The target is acyl-coenzyme A thioesterase 13 from Trebouxiophyceae.

Target sequence: MGTPEAGKLFLEALTGSGLEDIDLDHAPNFDTVALHTIRDIKATDGRVTCVLPVEARVQNRYNTLHGGCIATLVDVVGSAALVTQSERSGVSLHMSVEYLRPALSGDDVFIDAQVVKVGGLIATINVDLTSMNTGALIAQGKHIKFLSSKDKGIPRTPLVKTRSKL

Starting minibinder sequence: GKSRPEMDADELEEFLDEQMEESGGNTSPVLEQILRRLDVIISQLEQDDDEDMQELGRLARQAMRRFLERN

The two are predicted to dock like this:
Amino acid sequence: MGTPEAGKLFLEALTGSGLEDIDLDHAPNFDTVALHTIRDIKATDGRVTCVLPVEARVQNRYNTLHGGCIATLVDVVGSAALVTQSERSGVSLHMSVEYLRPALSGDDVFIDAQVVKVGGLIATINVDLTSMNTGALIAQGKHIKFLSSKDKGIPRTPLVKTRSKL
Amino acid sequence: GKSRPEMDADELEEFLDEQMEESGGNTSPVLEQILRRLDVIISQLEQDDDEDMQELGRLARQAMRRFLERN
């Protein structure tokens, strides 16, 4: 059985959220490199919310939130919501993202991931992204996962801190 | 009653029925992708060293086969 605290810790550990001066050249994976600026992670039973500032690192060449980053948020924050209700890790069966409106440079995007259902083998999670600046719906994601007990334990990868020079 | 793995397999079959209904009673490209992914995952379960996983894999295969035979 998962817990809200486990979901929050999962997302913090994966993204490095809250760590100072992350050395991006030595970050452990894509999720950290892309999402380390996530803040305000809150978890309840079946739900995880957080905020992503649309800074240059997560933008496309048109200075809007990169569609690939949106897909990553659906995957990662949705997985954190699943962790609040399940100790079993899952593999993706299907993920869809509907891109509705751009999120502009300087916006704060609110990500709201909610478990629709956790069965014995199938979990379904919905993830909405909205602009905190305008209230507009940016994207809607659905993630369907097959729950497996084979992926036991999440490897701990230490984050390497570095100081930025001003 | 049903064992936990039998209930899990029934839930898988119910999930597939729901996907078929959402696509209007015809196999959509999304459902085809889901079925292809499930085939791989179930095969891995059927070949797992853990007997409980092997049983789950066999029951899940049967559920998927029942779904395919009626659709």

All structures and binding outcomes here are computed predictions, with nothing measured by experiment.

Under p.Asp8Leu and p.Met53Glu, the interface is predicted to become stronger. In the binder's first helix, Leu8 lies against target Gly120 and Leu121 as aspartate did, but offers this loop a nonpolar surface. In the third helix, Glu53 hydrogen-bonds to target Ser149, which methionine only grazed. Binder Glu11 also settles against the loop, although Leu12 and Ile41 lose some packing. Either replacement could explain the gain, and both enter the template, the best design so far.

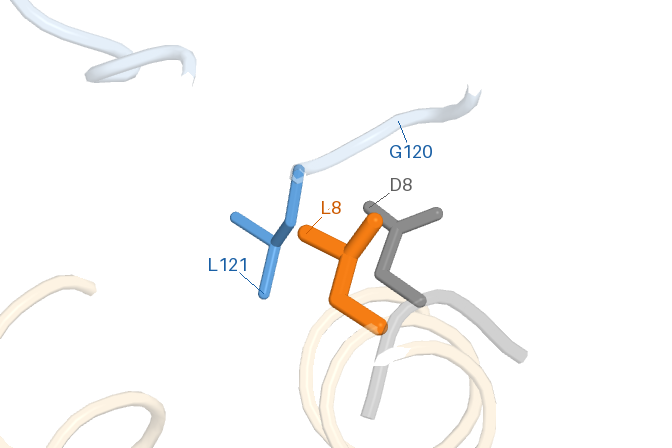
Position 8 in p.Asp8Leu, with the old side chain gray, the new one orange, and target Gly120 and Leu121 blue. Here and below, any dashes link polar atoms that lie close in one sampled model; the description keeps to bonds found in a majority of the models.

Carrying p.Glu11Tyr, the binder is expected to bind far worse than the template. Glu11, in the first helix, nestles against the target's Gly119 loop and hydrogen-bonds to the backbone of Gly120, Leu121 and Ile122. The mutant cannot be placed reliably on the target. A carboxylate can accept hydrogen bonds from neighboring backbone amides, an arrangement that bulky, neutral tyrosine probably cannot reproduce.

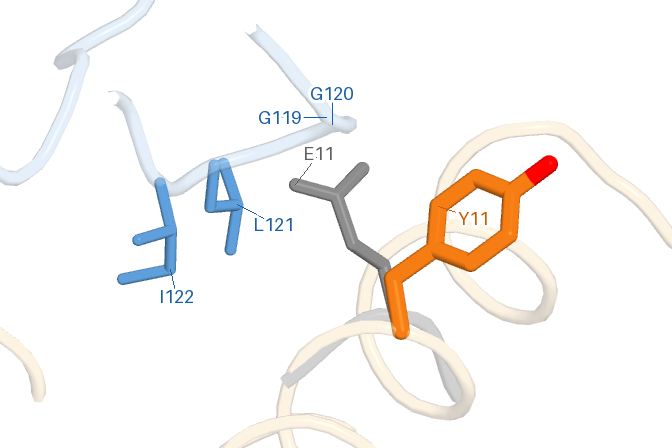
The p.Glu11Tyr replacement beside target Gly119, Gly120, Leu121 and Ile122.

My prediction is that p.Leu8Thr with p.Phe15Met greatly weakens binding. Both first-helix positions keep their partners: target Gly120 and Leu121 for Thr8, and target Ile122 and Ile144 for Met15. However, binder Glu11 loses some packing and its hydrogen bond to target Leu121. A smaller, more polar residue at 8 or the missing ring at 15 may loosen the helix's fit.

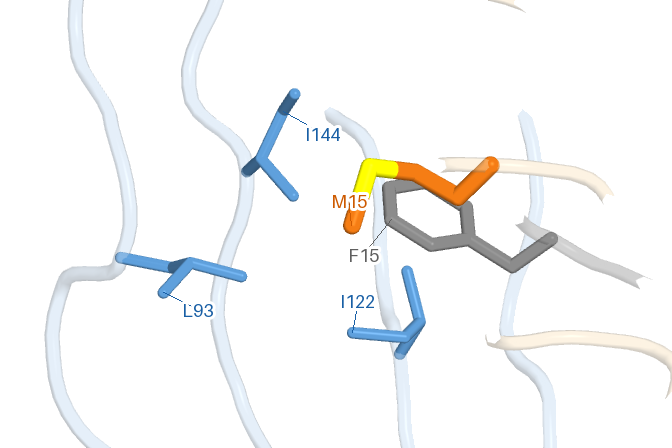
The p.Phe15Met replacement with target Leu93, Ile122 and Ile144.

Under p.Glu11Val and p.Phe15Ile, the modelled interface becomes much weaker. No dependable bound arrangement emerges, so only the old contacts guide us. Valine cannot make Glu11's side-chain hydrogen bonds, and isoleucine lacks the flat ring that covered target Ile122 and Ile144. Both also branch close to the backbone, which tends to disfavor a helix.

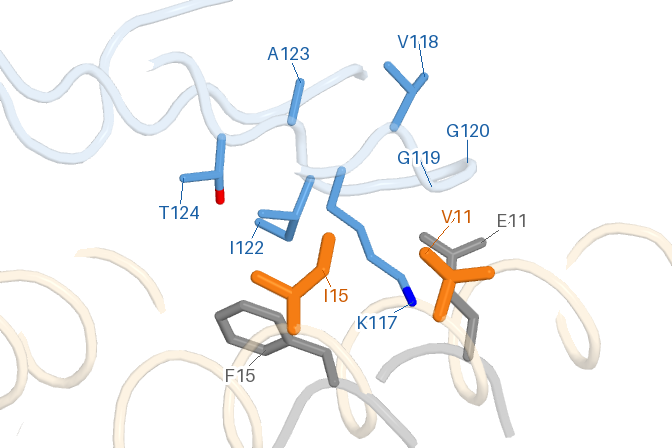
The p.Glu11Val and p.Phe15Ile replacements near target residues including Lys117, Gly119, Gly120 and Ile122.

Carrying p.Leu12Ile and p.Val30Tyr, the binder is predicted to bind worse than the template. Ile12 makes firmer contact with target Leu121, while Tyr30, in the second helix, rests on target His94 as valine did. Binder Phe15 even gains contact with target Leu93. These contacts do not explain the decline, a reminder that more contact need not mean a better design.

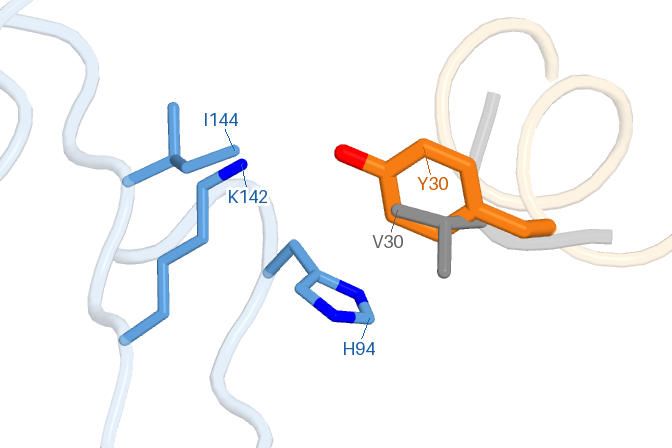
The p.Val30Tyr replacement with target His94, Lys142 and Ile144.

I expect p.Phe15Leu with p.Glu22Tyr to weaken binding sharply. In the template, Phe15 covers target Ile122 and Ile144, while Glu22, further along the first helix, just reaches target Lys142. The mutant's position on the target is uncertain. Leucine offers less surface than phenylalanine, and tyrosine removes a negative charge near a lysine, so either could contribute.

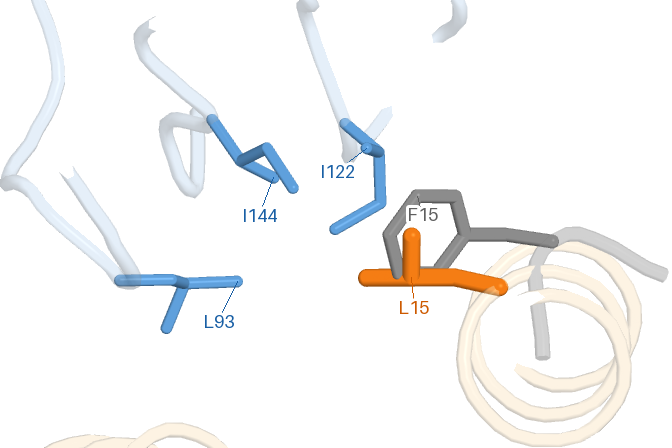
The p.Phe15Leu replacement beside target Leu93, Ile122 and Ile144.

Under p.Leu8Trp, p.Glu11Phe and p.Glu53Leu, the computed interface becomes far weaker. The mutant has no trustworthy bound structure. It puts large rings where the template meets the target's Gly120 loop and removes the carboxylates that bonded to that loop and to target Ser149. Added hydrophobic bulk seems a poor substitute for those polar contacts.

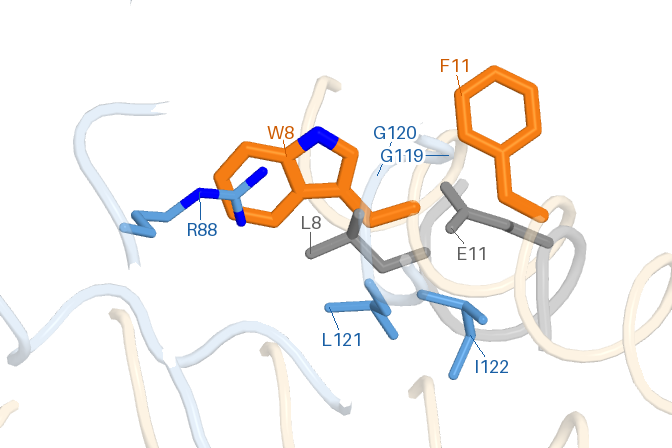
The p.Glu11Phe and p.Leu8Trp replacements with target Arg88 and Gly119 through Ile122.

Carrying p.Gln19Tyr and p.Arg37Met, the binder is predicted to bind much worse than the template. Tyr19, in the first helix, leans on target Ile144, which glutamine only brushed. In the second helix, Met37 loses arginine's hydrogen bond to the backbone of target Ser92 and scarcely reaches that strand. Binder Glu11 also loses part of its hold on the loop. These losses plausibly outweigh the new packing.

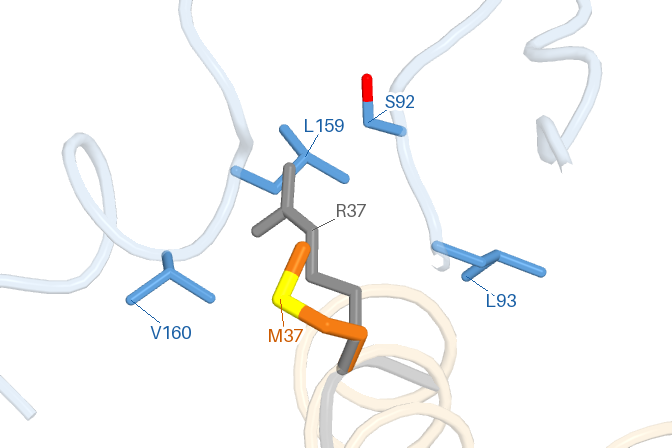
The p.Arg37Met replacement near target Ser92, Leu93, Leu159 and Val160, with the old binder superimposed on the new pose.

My prediction is that p.Ala60Leu strengthens binding. Alanine, in the third helix, has no lasting contact with the target, whereas leucine reaches target Leu121 and Phe146. The longer nonpolar side chain probably fills a space beside these hydrophobic residues, enough to offset binder Leu8 and Leu56 losing contact with Leu121. Binder Leu12 now meets that residue too. This replacement acts alone, so it earns the credit, and it joins the template.

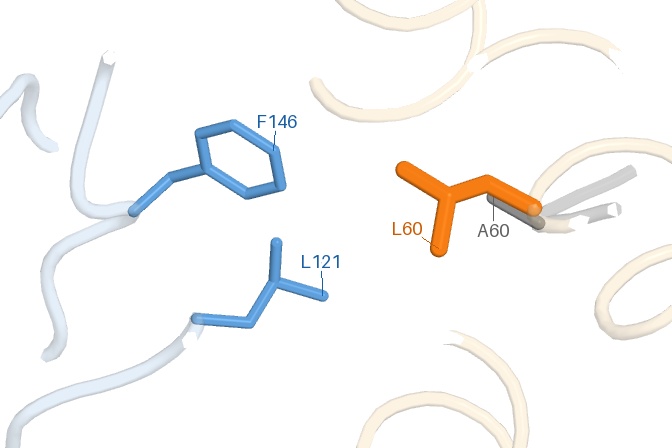
The p.Ala60Leu replacement with target Leu121 and Phe146.

Under p.Gln33Ala and p.Glu53Asp, the predicted interface becomes neither appreciably stronger nor weaker. Ala33, in the second helix, gives up a hydrogen bond to target His94. Asp53 exchanges the hydrogen bond to target Ser149 for a salt bridge with target Lys150. Both effects may be small, or they may cancel. The template keeps Gln33 and Glu53.

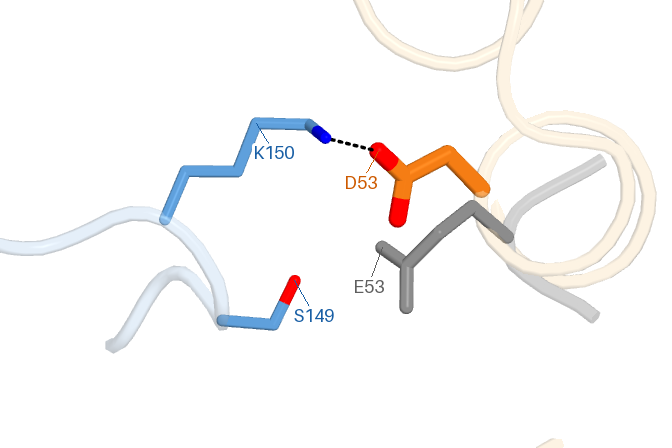
The p.Glu53Asp replacement beside target Ser149 and Lys150.

Carrying p.Leu8Glu, p.Ile41Ala and p.Asp48Ile, the binder is expected to bind far worse than the template. Glu8 contacts target Gly120 and Leu121, but returns a charge to that nonpolar spot. Ala41, in the second helix, still meets target Phe146 with much less side chain. Ile48, in the following loop, loses aspartate's salt bridge to target Lys150 and only skims Lys152. Each is a plausible cost, and this mutant cannot separate them.

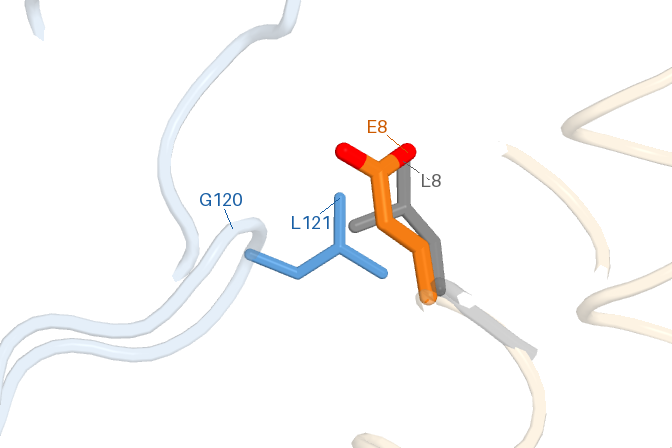
The p.Leu8Glu replacement with target Gly120 and Leu121.

I expect p.Leu12Ala with p.Ile34Arg to weaken binding greatly. Ala12 hardly reaches target Leu121, where leucine sat firmly. In the second helix, Arg34 gains a hydrogen bond to target His94 and contact with Ile144, but leaves Leu93 and brings its positive charge near target Lys142. Binder Val30 also parts from His94. Repulsion and lost hydrophobic contact may together outweigh the new bond.

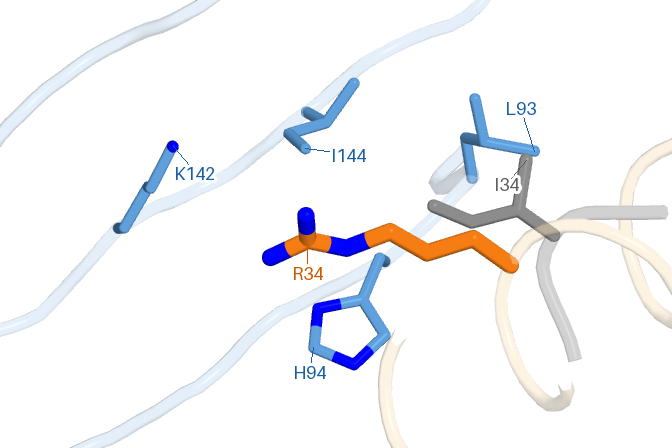
The p.Ile34Arg replacement among target Leu93, His94, Lys142 and Ile144.

Under p.Phe15Trp, p.Ile34Tyr and p.Leu60Phe, the modelled interface becomes much weaker. Trp15 trades target Ile144 for Leu93, Tyr34 makes the opposite trade, and Phe60 retains target Leu121 and Phe146. The contacts alone give no clear cause, though enlarging all these side chains at once may crowd a surface that already fits closely.

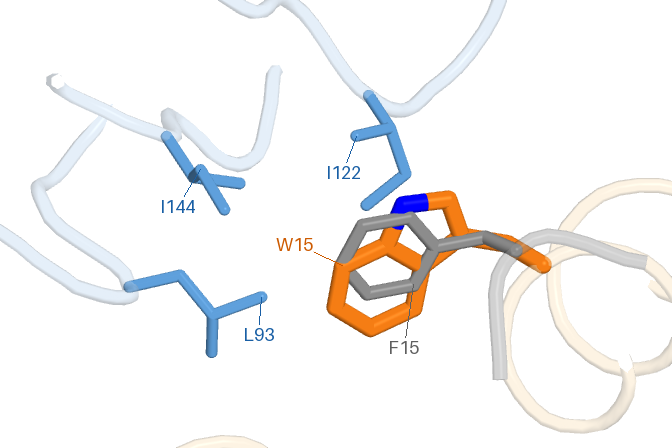
The p.Phe15Trp replacement with target Leu93, Ile122 and Ile144.

Carrying p.Glu53Leu, the binder is predicted to bind worse than the template. Leucine rests against target Lys150 but cannot keep glutamate's hydrogen bond to target Ser149. Read alongside the earlier methionine and aspartate variants, this single replacement suggests that the polar, positively charged loop prefers an acidic partner.

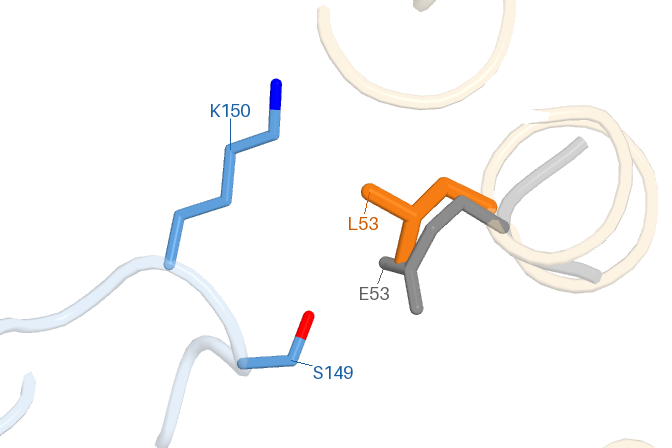
The p.Glu53Leu replacement beside target Ser149 and Lys150.

My prediction is that p.Met64Val leaves binding essentially unchanged. Neither side chain at this third-helix position makes persistent contact with the target, which probably explains the indifference. The template retains methionine.

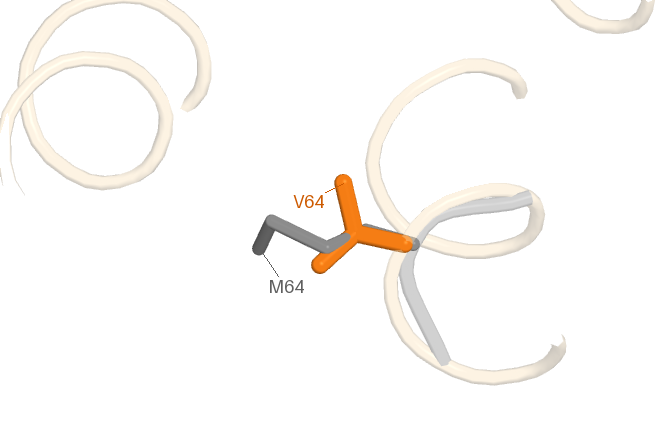
The p.Met64Val replacement, with no target residue near enough to draw.

Under p.Leu12Met, p.Ile34Lys and p.Leu60Gln, the computed interface becomes far weaker. Met12 keeps target Leu121 and adds Phe146, but Gln60 loses Phe146, and Lys34 keeps target His94 while losing Leu93. Extra packing by binder Phe15, Ile41 and Leu45 does not compensate. The likely problem is placing charged and polar groups where nonpolar side chains covered a hydrophobic surface.

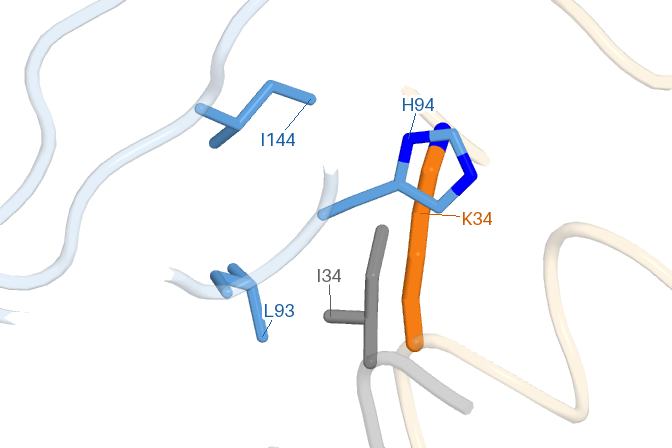
The p.Ile34Lys replacement with target Leu93, His94 and Ile144.

Carrying p.Leu31Val, p.Ile41Leu and p.Gln54Arg, the binder is predicted to bind better than the template. Leu41 keeps target Phe146 and also reaches Val91, perhaps because leucine branches further from the backbone. Positions 31 and 54, in the second and third helices, have no sustained target contact before or after. Elsewhere, binder Phe15 gains contact with target Leu93, and binder Gln33 hydrogen-bonds to that residue's backbone. Leu41 is the most direct explanation, but indirect effects from the others remain possible. All three are kept.

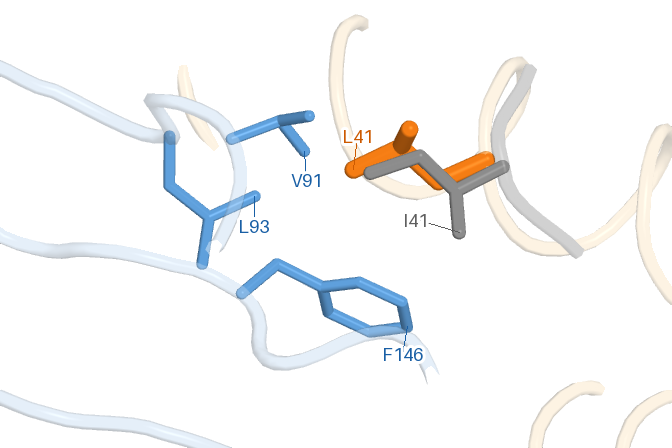
The p.Ile41Leu replacement beside target Val91, Leu93 and Phe146.

This mutant is the best design overall, combining p.Asp8Leu, p.Leu31Val, p.Ile41Leu, p.Met53Glu, p.Gln54Arg and p.Ala60Leu. It is predicted to bind far better than the starting design, and its interface is modelled with confidence.

Final sequence: GKSRPEMLADELEEFLDEQMEESGGNTSPVVEQILRRLDVLISQLEQDDDEDERELGRLLRQAMRRFLERN

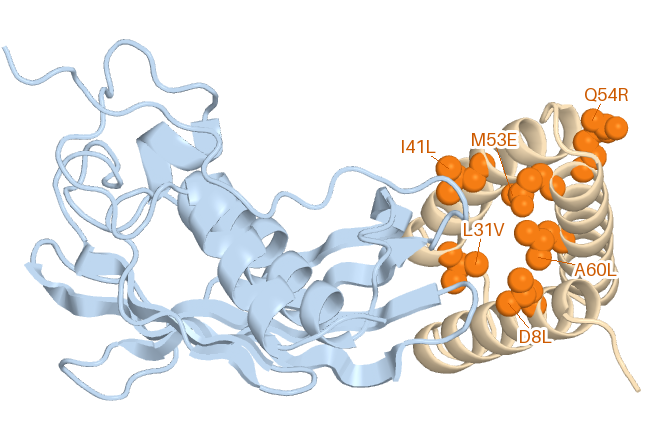
The whole final complex, with the target pale blue, the binder pale orange, and side chains that differ from the start as orange spheres.

The predictions favor a binder that covers the target's hydrophobic patch of Val91, Leu93, Leu121, Ile122, Ile144 and Phe146 with well-fitted nonpolar side chains. That means phenylalanine at binder position 15 and leucines at 12, 38, 41, 45 and 60, with Leu8 against target Gly120, and Val30 and Ile34 against target His94. Leu60 has the clearest individual support. The others change only in combinations or, for Leu38 and Leu45, go untested.

Around that patch, the predictions favor specific polar partners. Binder Glu11 bonds to the target backbone from Gly120 to Ile122, and an acidic residue at 53 engages target Ser149 or Lys150. With less direct support, binder Gln33 and Arg37 bond to the strand carrying target Ser92 and Leu93, while binder Glu22 and Asp48 pair with target Lys142 and Lys150, respectively.

The predictions argue most directly against giving up Glu11 or putting leucine at 53. Mutants with several replacements also caution against exchanging Phe15 or Arg37, placing positive charge at 34, shrinking 12 or 41 to alanine, making 8 or 60 polar, and introducing several large rings at once.